# Changing an antibody against a helix-turn-helix regulator

The target was a helix-turn-helix transcriptional regulator from Lactobacillaceae.

Target sequence: MDRRPAYSGLKGWMVANKVSQGKVAKILGTTANVVNKKLNGTGSDFRLSEARELHNELGTPMAYFFEISVPLKEQKEKVGE

Starting antibody Fv, numbered sequentially along each chain: VH: QVQLQESGPGLVKPSETLSLTCTVSGFSISDYRWHWVRQAPGKGLEWLGVIDHSGDTLYNTPFTSRLTISVDTSKNQFSLKLSSVTAADTAVYYCARDYYLYFDHWGQGTLVTVSS VL: EIVLTQSPDFQSVTPKEKVTITCRASQSSISPLHWYQQKPDQSPKLLIKHTNQLESGIPSRFSGSGSGTDFTLTINSLEAEDAATYYCQQFDIFHFTFGQGTKLEIK

Co-folded model of the target and the binder:
Amino acid sequence: MDRRPAYSGLKGWMVANKVSQGKVAKILGTTANVVNKKLNGTGSDFRLSEARELHNELGTPMAYFFEISVPLKEQKEKVGE
Amino acid sequence: QVQLQESGPGLVKPSETLSLTCTVSGFSISDYRWHWVRQAPGKGLEWLGVIDHSGDTLYNTPFTSRLTISVDTSKNQFSLKLSSVTAADTAVYYCARDYYLYFDHWGQGTLVTVSS
Amino acid sequence: EIVLTQSPDFQSVTPKEKVTITCRASQSSISPLHWYQQKPDQSPKLLIKHTNQLESGIPSRFSGSGSGTDFTLTINSLEAEDAATYYCQQFDIFHFTFGQGTKLEIK
């Protein structure tokens, strides 16, 4: 199974806004390890409801949750072409 | 090759529910997010909503009370239901694939006419 | 939510002319703007993504530019096959929005 690409834009936004993975985990009712895997493409993806919740609680731009919605294999083909 | 195909009744009576299905081939529906967009005759494109792999949705504000988008991963399909239709809902309905906030694949569209 | 206003609504054009279509957003968004072409009786087709990146298979006579709230689609030597309606599209907050469209016809 191909891994999803990391949420690089979202991670950059979190650093700039001093939002820890632990804070995200608390808002979503999960663990920092689960959030880490969502961010790095090694676990489940963010749901649209989770994205909305983070937007409402933290002001996170929704666009960051669409940035890597495609499989890494497909994304590389579009860029490399 | 990705192909999207809308299907459903072309004629719906006022006050009833418009129901459409988009069948996806070439990709797993679970790998992307999927949209419905419509176009009234002679008019522009109007975004209706998007659904993700888990069934979570965002809806365009005017439609939040009437619109339901759902997904059936076993059939590789997603669907639209629009309740309480009027003549204003007459349009060509398109399904489309989300690719990084733009629509890179579209179905051919299906005309739905709301008429008594 | 963003309102996208295109200009002009309609233009009758001569082959080989340079054509400019504008799209103005009611407010700035961090999301890039995209352009679609829709020929009569056809589905829309992605033309330009991320403001200025041509989609694969789109002729180089098409280009896009802009930033903030002001965006432009340029066709740099119009061909007869470019007669179509053009839409801009952008995401903001929770909504995908299309401009009202610009129809080009060939004289």

All structures and outcomes here were computed from predictions of the binding interface, not measured.

## Trial 1: light Phe96Asp

Swapping in light Phe96Asp was predicted to make the antibody a weaker binder than the starting design, the first incumbent. In CDR-L3, Phe96 had rested against target Phe66. The aspartate found no lasting partner, and light Phe94 lost target Met62, although heavy Tyr100 picked up target Pro5. A small charged group was probably a poor companion for the target's nonpolar ring.

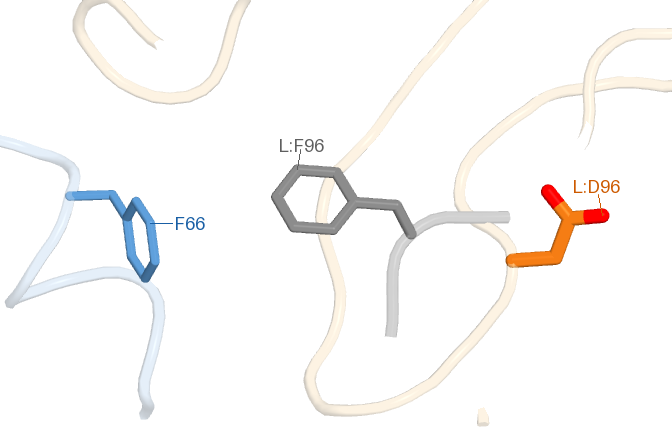
Light Phe96Asp beside target Phe66, with the old side chain gray, the new one orange and the target blue. Dashes in these pictures mark polar contacts in a single prediction; the discussion ignores those that don't recur across predictions.

## Trial 2: heavy Asp56Tyr and Tyr100Lys

With heavy Asp56Tyr and Tyr100Lys, predicted affinity fell sharply. Asp56, in CDR-H2, had formed a salt bridge with target Arg47 and hydrogen bonds with target Ser49. Tyr100, in CDR-H3, had lain against target Phe66 and Glu67. The variant could not be placed reliably on the target, so the damage could have come from the added bulk, the altered charges or both.

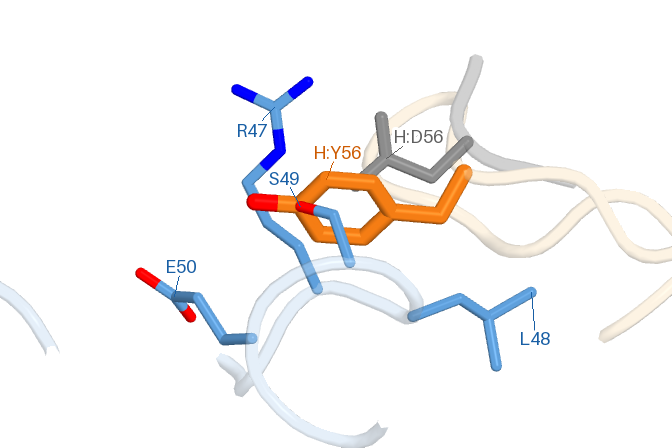
Heavy Asp56Tyr, overlaid on the incumbent's pose, near target Arg47, Leu48, Ser49 and Glu50.

## Trial 3: heavy Asp52Thr

The heavy Asp52Thr variant seemed, in the model, to bind far less strongly than the incumbent. Asp52, in CDR-H2, had touched target Leu48 and hydrogen-bonded to its backbone. With threonine, no dependable binding arrangement emerged. A carboxylate is a good acceptor for a backbone amide, and the branched, neutral replacement probably could not reproduce that geometry.

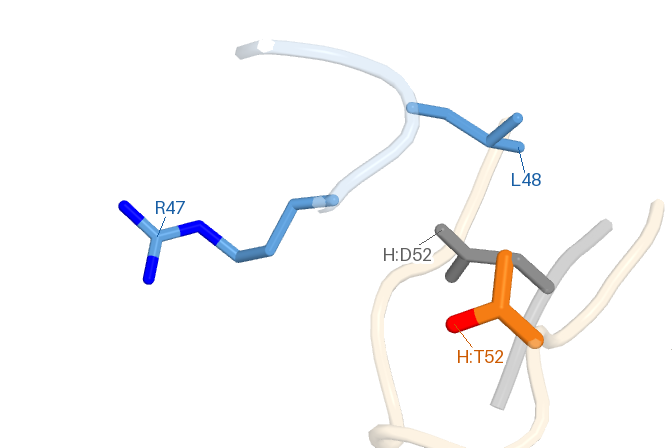
Heavy Asp52Thr beside target Arg47 and Leu48.

## Trial 4: light Phe94Gly

Introducing light Phe94Gly left a much weaker predicted binder. This CDR-L3 ring had covered target Arg52, His55 and Met62, all helical residues, and without it the antibody's placement became uncertain. Glycine has no side chain to fill that space and also loosens a loop, either of which might explain the loss.

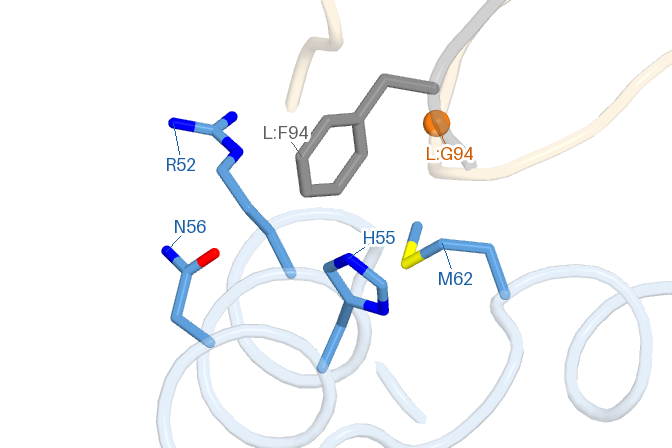
Light Phe94Gly among target Arg52, His55, Asn56 and Met62.

## Trial 5: heavy Asp31Ala and Tyr100Arg

When heavy Asp31Ala and Tyr100Arg were combined, computed affinity dropped steeply. Asp31, in CDR-H1, had held no consistent contact, whereas Tyr100 had leaned on target Phe66 and Glu67. The predictions gave no trustworthy complex. This second setback with a positive residue at heavy 100 cast suspicion on that charge, but neither trial tested it alone.

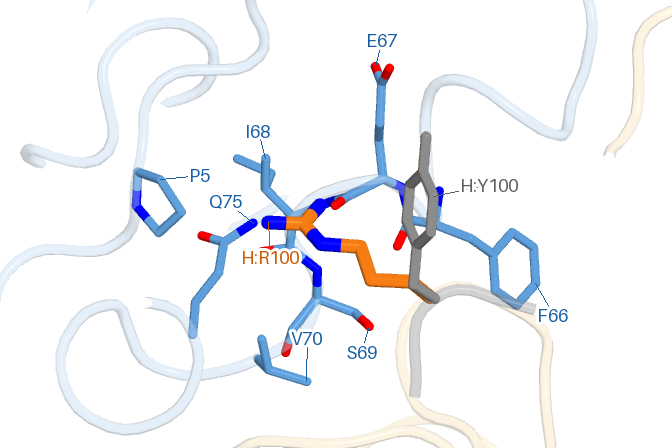
Heavy Tyr100Arg, overlaid on the incumbent's pose, near target Pro5, Phe66 through Val70, and Gln75.

## Trial 6: heavy Asp98Gly

The heavy Asp98Gly variant was predicted to bind more strongly than the incumbent, and replaced it. Asp98, in CDR-H3, had sat against target Phe66, while glycine made no regular contact. Elsewhere, heavy Leu58 reached target Met62 and light Glu55 formed a salt bridge with target Lys78. Less favorably, heavy His53 lost target Asp45, and heavy Asp31 approached the similarly charged target Glu74. Removing a charge beside Phe66 may have helped, as may a more flexible loop.

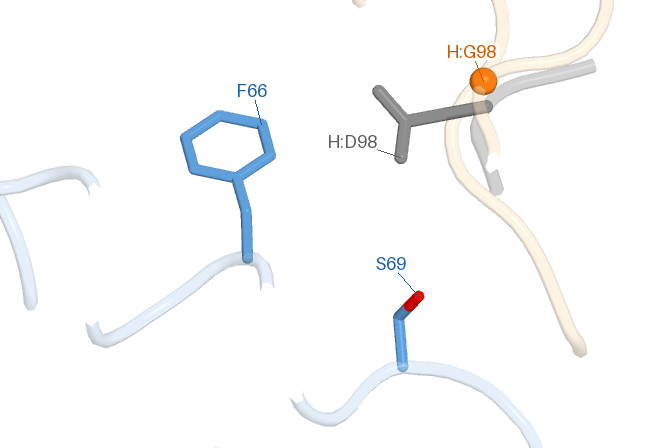
Heavy Asp98Gly beside target Phe66 and Ser69.

## Trial 7: heavy Asp56Ser and Asp104Tyr

Swapping in heavy Asp56Ser and Asp104Tyr gave about equally good predicted binding, so the incumbent stayed. Serine retained contact with target Leu48 and one hydrogen bond to target Ser49, but gave up the salt bridge to Arg47. In CDR-H3, Tyr104 only grazed target Lys78, the aspartate's former salt-bridge partner. New contacts from heavy Tyr32, Tyr99 and Tyr100 to target Pro71, Val70 and Ser69, respectively, may have compensated. Neither bridge appeared indispensable.

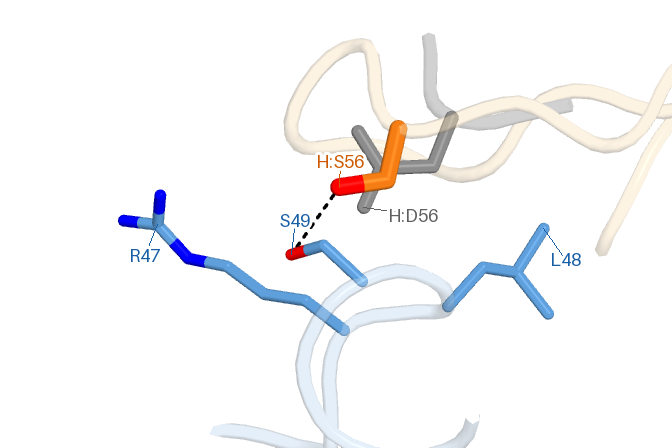
Heavy Asp56Ser beside target Arg47, Leu48 and Ser49.

## Trial 8: heavy Tyr32Asp and Tyr100Leu

With heavy Tyr32Asp and Tyr100Leu, expected affinity decreased. Tyr32, in CDR-H1, had touched target Val70 and hydrogen-bonded to target Glu74, and aspartate did neither. Leu100 lost tyrosine's hydrogen bond to target Gln75, but kept Glu67 and added contact with Ile68 and a backbone hydrogen bond with Phe66. Since leucine found new partners, the missing Tyr32 ring was the likelier cause, though it was not isolated.

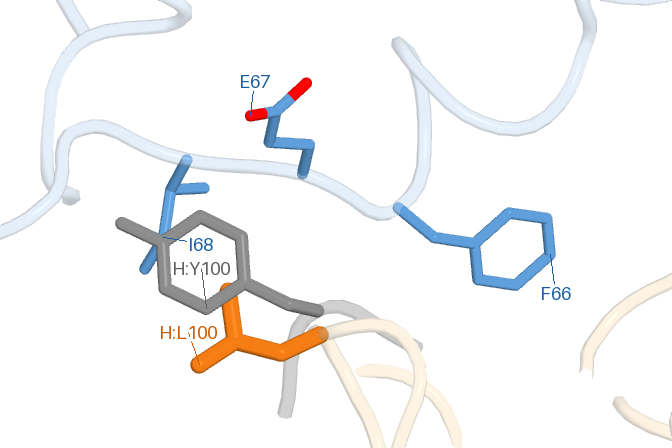
Heavy Tyr100Leu near target Phe66, Glu67 and Ile68, with the incumbent overlaid on the variant's pose.

## Trial 9: heavy Asp31Arg

The heavy Asp31Arg variant appeared, by computation, to bind about as strongly as the incumbent and was not kept. The change removed a negative charge near target Glu74, the arginine settled against target Pro71, and heavy Tyr99 gained target Val70. These apparent benefits brought no clear advantage, suggesting that the original repulsion cost little.

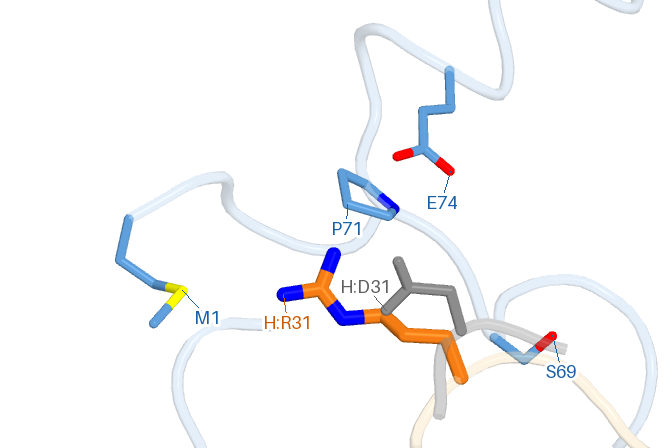
Heavy Asp31Arg with target Met1, Ser69, Pro71 and Glu74.

## Trial 10: light Glu55Thr and Phe96Leu

Introducing light Glu55Thr and Phe96Leu made the antibody a far weaker binder in the model. In CDR-L2, threonine lost the salt bridge to target Lys78 and merely brushed target Glu77. Leu96 failed to hold target Phe66, and the antibody shifted, separating heavy Tyr32 from target Val70 and heavy Leu58 from target Met62. Read alongside the first trial, this hinted that light 96 needed a ring, although the lost bridge could also have contributed.

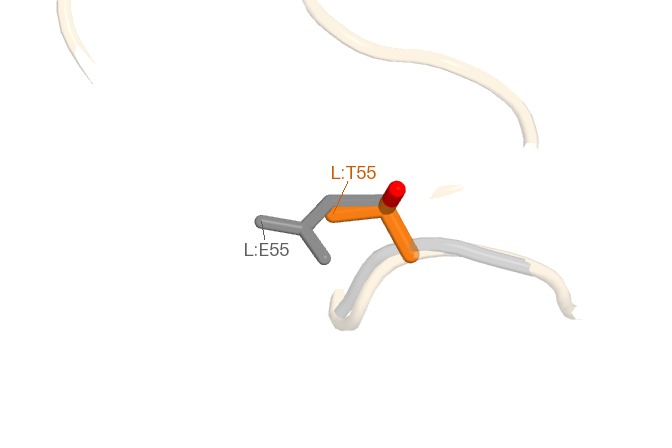
Light Glu55Thr, with the incumbent overlaid on the variant's pose and no target residue near enough to draw.

## Trial 11: heavy Tyr100Glu and light Ile93Leu

With heavy Tyr100Glu and light Ile93Leu, predicted affinity increased, and both changes entered the incumbent. Glu100 lay against target Ile68, giving up tyrosine's contacts with target Glu67 and Gln75. In CDR-L3, Leu93 only skimmed target His55 and Met62, as isoleucine had. Light Lys49 also came near the positive target Lys78. These contacts did not explain the gain, and neither change could claim it alone.

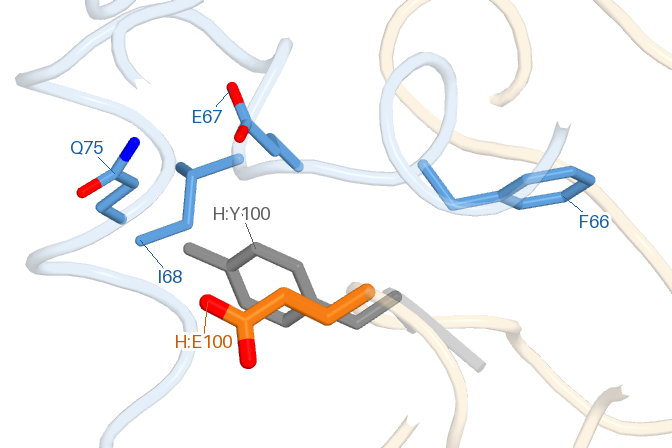
Heavy Tyr100Glu with target Phe66, Glu67, Ile68 and Gln75.

## Trial 12: light Phe91Tyr and Phe96Ser

The variant carrying light Phe91Tyr and Phe96Ser was predicted to bind much less strongly than the incumbent. Phe91, in CDR-L3, had contacted target Met62, Ala63 and Phe66, sharing the last with light Phe96. No convincing complex remained. Adding a hydroxyl to one ring and replacing the other with a small polar group plausibly spoiled this nonpolar cluster.

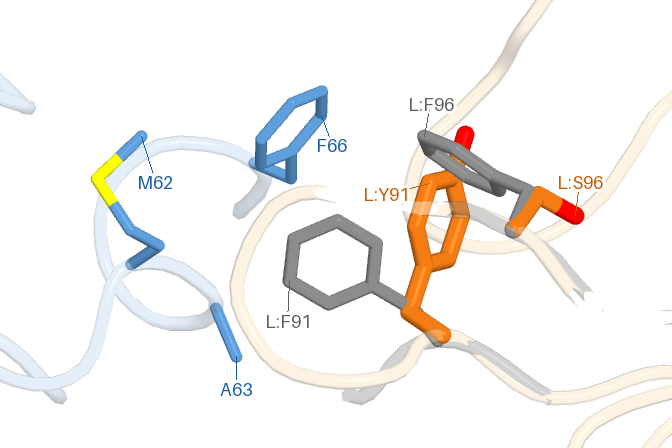
Light Phe91Tyr and Phe96Ser, overlaid on the incumbent's pose, near target Met62, Ala63 and Phe66.

## Trial 13: heavy Arg33Tyr and Glu100Tyr

Swapping in heavy Arg33Tyr and Glu100Tyr weakened modelled binding. Arg33, in CDR-H1, had made a salt bridge to target Asp45 and a hydrogen bond to the backbone of target Phe65. Tyrosine lost both, while still touching target Leu48 and Phe66 and adding Ser69. Restoring Tyr100 traded target Ile68 for Glu67 and undid part of the previous successful pair. Either change could have been responsible.

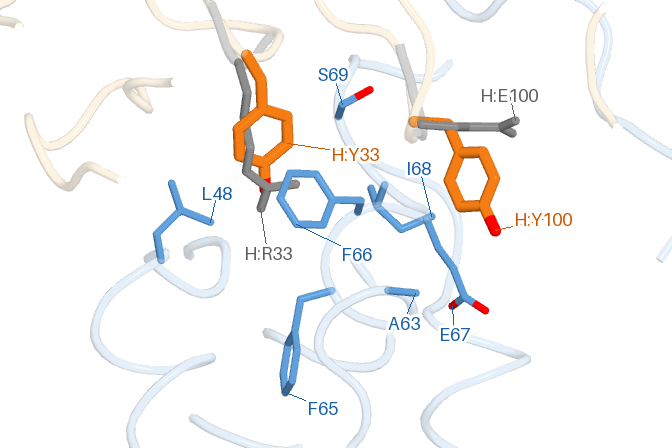
Heavy Arg33Tyr and Glu100Tyr with target Leu48, Ala63 and Phe65 through Ser69.

## Trial 14: heavy Asp52Tyr and Leu58Trp

When heavy Asp52Tyr and Leu58Trp were made together, computed affinity plunged. Both CDR-H2 residues had fitted against target Leu48, with Asp52 bonding to its backbone and Leu58 also reaching target Met62. The variant's position on the target was unresolved. Two large rings may have crowded the site, though the third trial suggested that losing Asp52 could have been enough.

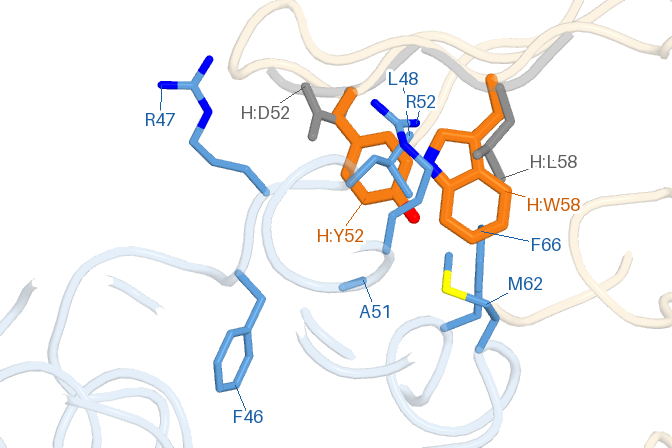
Heavy Asp52Tyr and Leu58Trp, overlaid on the incumbent's pose, near target residues including Arg47, Leu48, Met62 and Phe66.

## Trial 15: heavy Phe27Arg and Arg33Tyr

The variant with heavy Phe27Arg and Arg33Tyr seemed, in the predictions, to bind more strongly, and it became the incumbent. In CDR-H1, Phe27 had scarcely reached target Glu74, whereas arginine formed a salt bridge with it. Tyr33 again gave up target Asp45 and lay against Leu48, Phe66 and Ser69, but this time preserved the hydrogen bond to the Phe65 backbone.

Heavy Tyr32 gained a backbone hydrogen bond with target Ser69 and heavy Leu58 reached target Phe66, while light Glu55 lost its bridge to target Lys78. The new charge pair and added packing probably outweighed the losses, though neither change was tried alone.

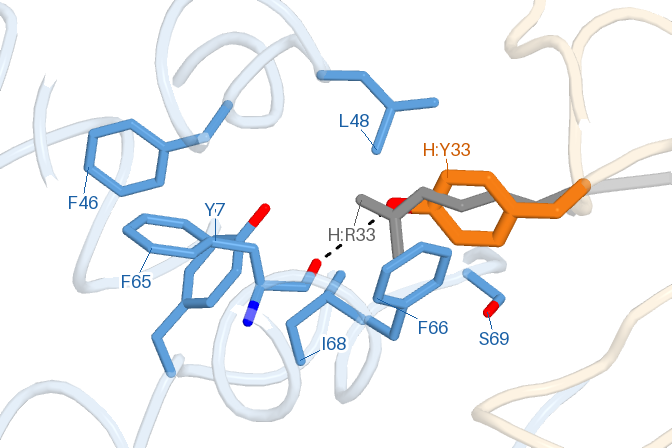
Heavy Arg33Tyr among target residues including Leu48, Phe65, Phe66 and Ser69.

## Trial 16: heavy Tyr102Asn

Introducing heavy Tyr102Asn left a weaker predicted binder. This CDR-H3 tyrosine had made only glancing contact with target Lys78, and asparagine made none that persisted. So small a difference did not explain the result, though the ring may have supported the loop's shape.

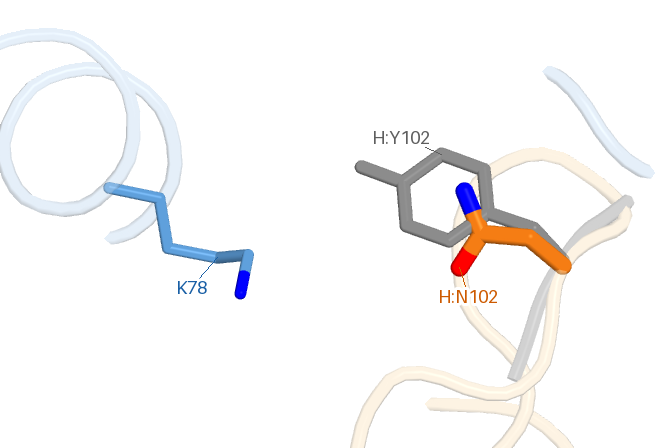
Heavy Tyr102Asn near target Lys78.

## Trial 17: heavy Tyr32Glu and Thr57Lys

With heavy Tyr32Glu and Thr57Lys, expected affinity decreased greatly. Glu32 lost all of tyrosine's contacts with target Ser69, Val70 and Glu74. In CDR-H2, Thr57 had hardly met target Leu48, while Lys57 made a backbone hydrogen bond to target Arg52. The antibody moved, breaking the bridge between heavy Arg27 and target Glu74. As in the eighth trial, an acid replacing Tyr32 near that glutamate was a plausible but unisolated cause.

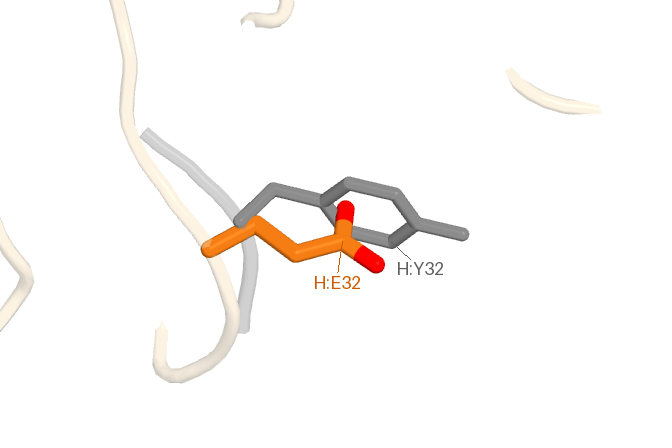
Heavy Tyr32Glu, with the incumbent overlaid on the variant's pose and no target residue near enough to draw.

## The final design

The best design came from trial 15 and carried heavy Phe27Arg, Arg33Tyr, Asp98Gly and Tyr100Glu, plus light Ile93Leu. Its predicted binding was far better than the starting design's, and its interface was modelled with confidence.

Final sequences: VH: QVQLQESGPGLVKPSETLSLTCTVSGRSISDYYWHWVRQAPGKGLEWLGVIDHSGDTLYNTPFTSRLTISVDTSKNQFSLKLSSVTAADTAVYYCARGYELYFDHWGQGTLVTVSS VL: EIVLTQSPDFQSVTPKEKVTITCRASQSSISPLHWYQQKPDQSPKLLIKHTNQLESGIPSRFSGSGSGTDFTLTINSLEAEDAATYYCQQFDLFHFTFGQGTKLEIK

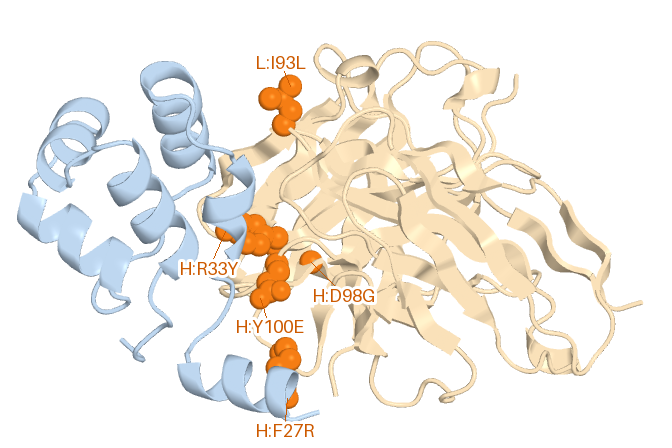
The whole final complex, with the target pale blue, the antibody pale orange and the changed side chains as orange spheres.

## What this target wanted

The predictions favored a nonpolar cover over target Leu48, Met62, Ala63 and Phe66, supplied by light Phe91, Phe94 and Phe96 with heavy Tyr33, Leu58 and Leu101. Every trial that altered one of those three light-chain rings fared worse. Beside this patch, they favored aspartate at heavy 52 for its bond to the target backbone, and glycine over aspartate at heavy 98. Heavy 56 accepted a small hydrogen-bonding residue facing target Ser49.

Along target Ser69 to Glu74, the preferred combination was tyrosine at heavy 32, arginine at heavy 27 and glutamate at heavy 100, all on evidence from paired changes. Heavy Tyr102 was worth keeping despite its slight contact, while heavy 31 tolerated either charge.

The predictions argued against shrinking the light-chain rings or making them polar and, less certainly, against acids at heavy 32, positive residues at heavy 100 and bulky aromatics at heavy 52, 56 and 58. Individual salt bridges could be traded, but the favored designs all kept the aromatic packing around target Phe66 and the hydrogen bond to the backbone of target Leu48.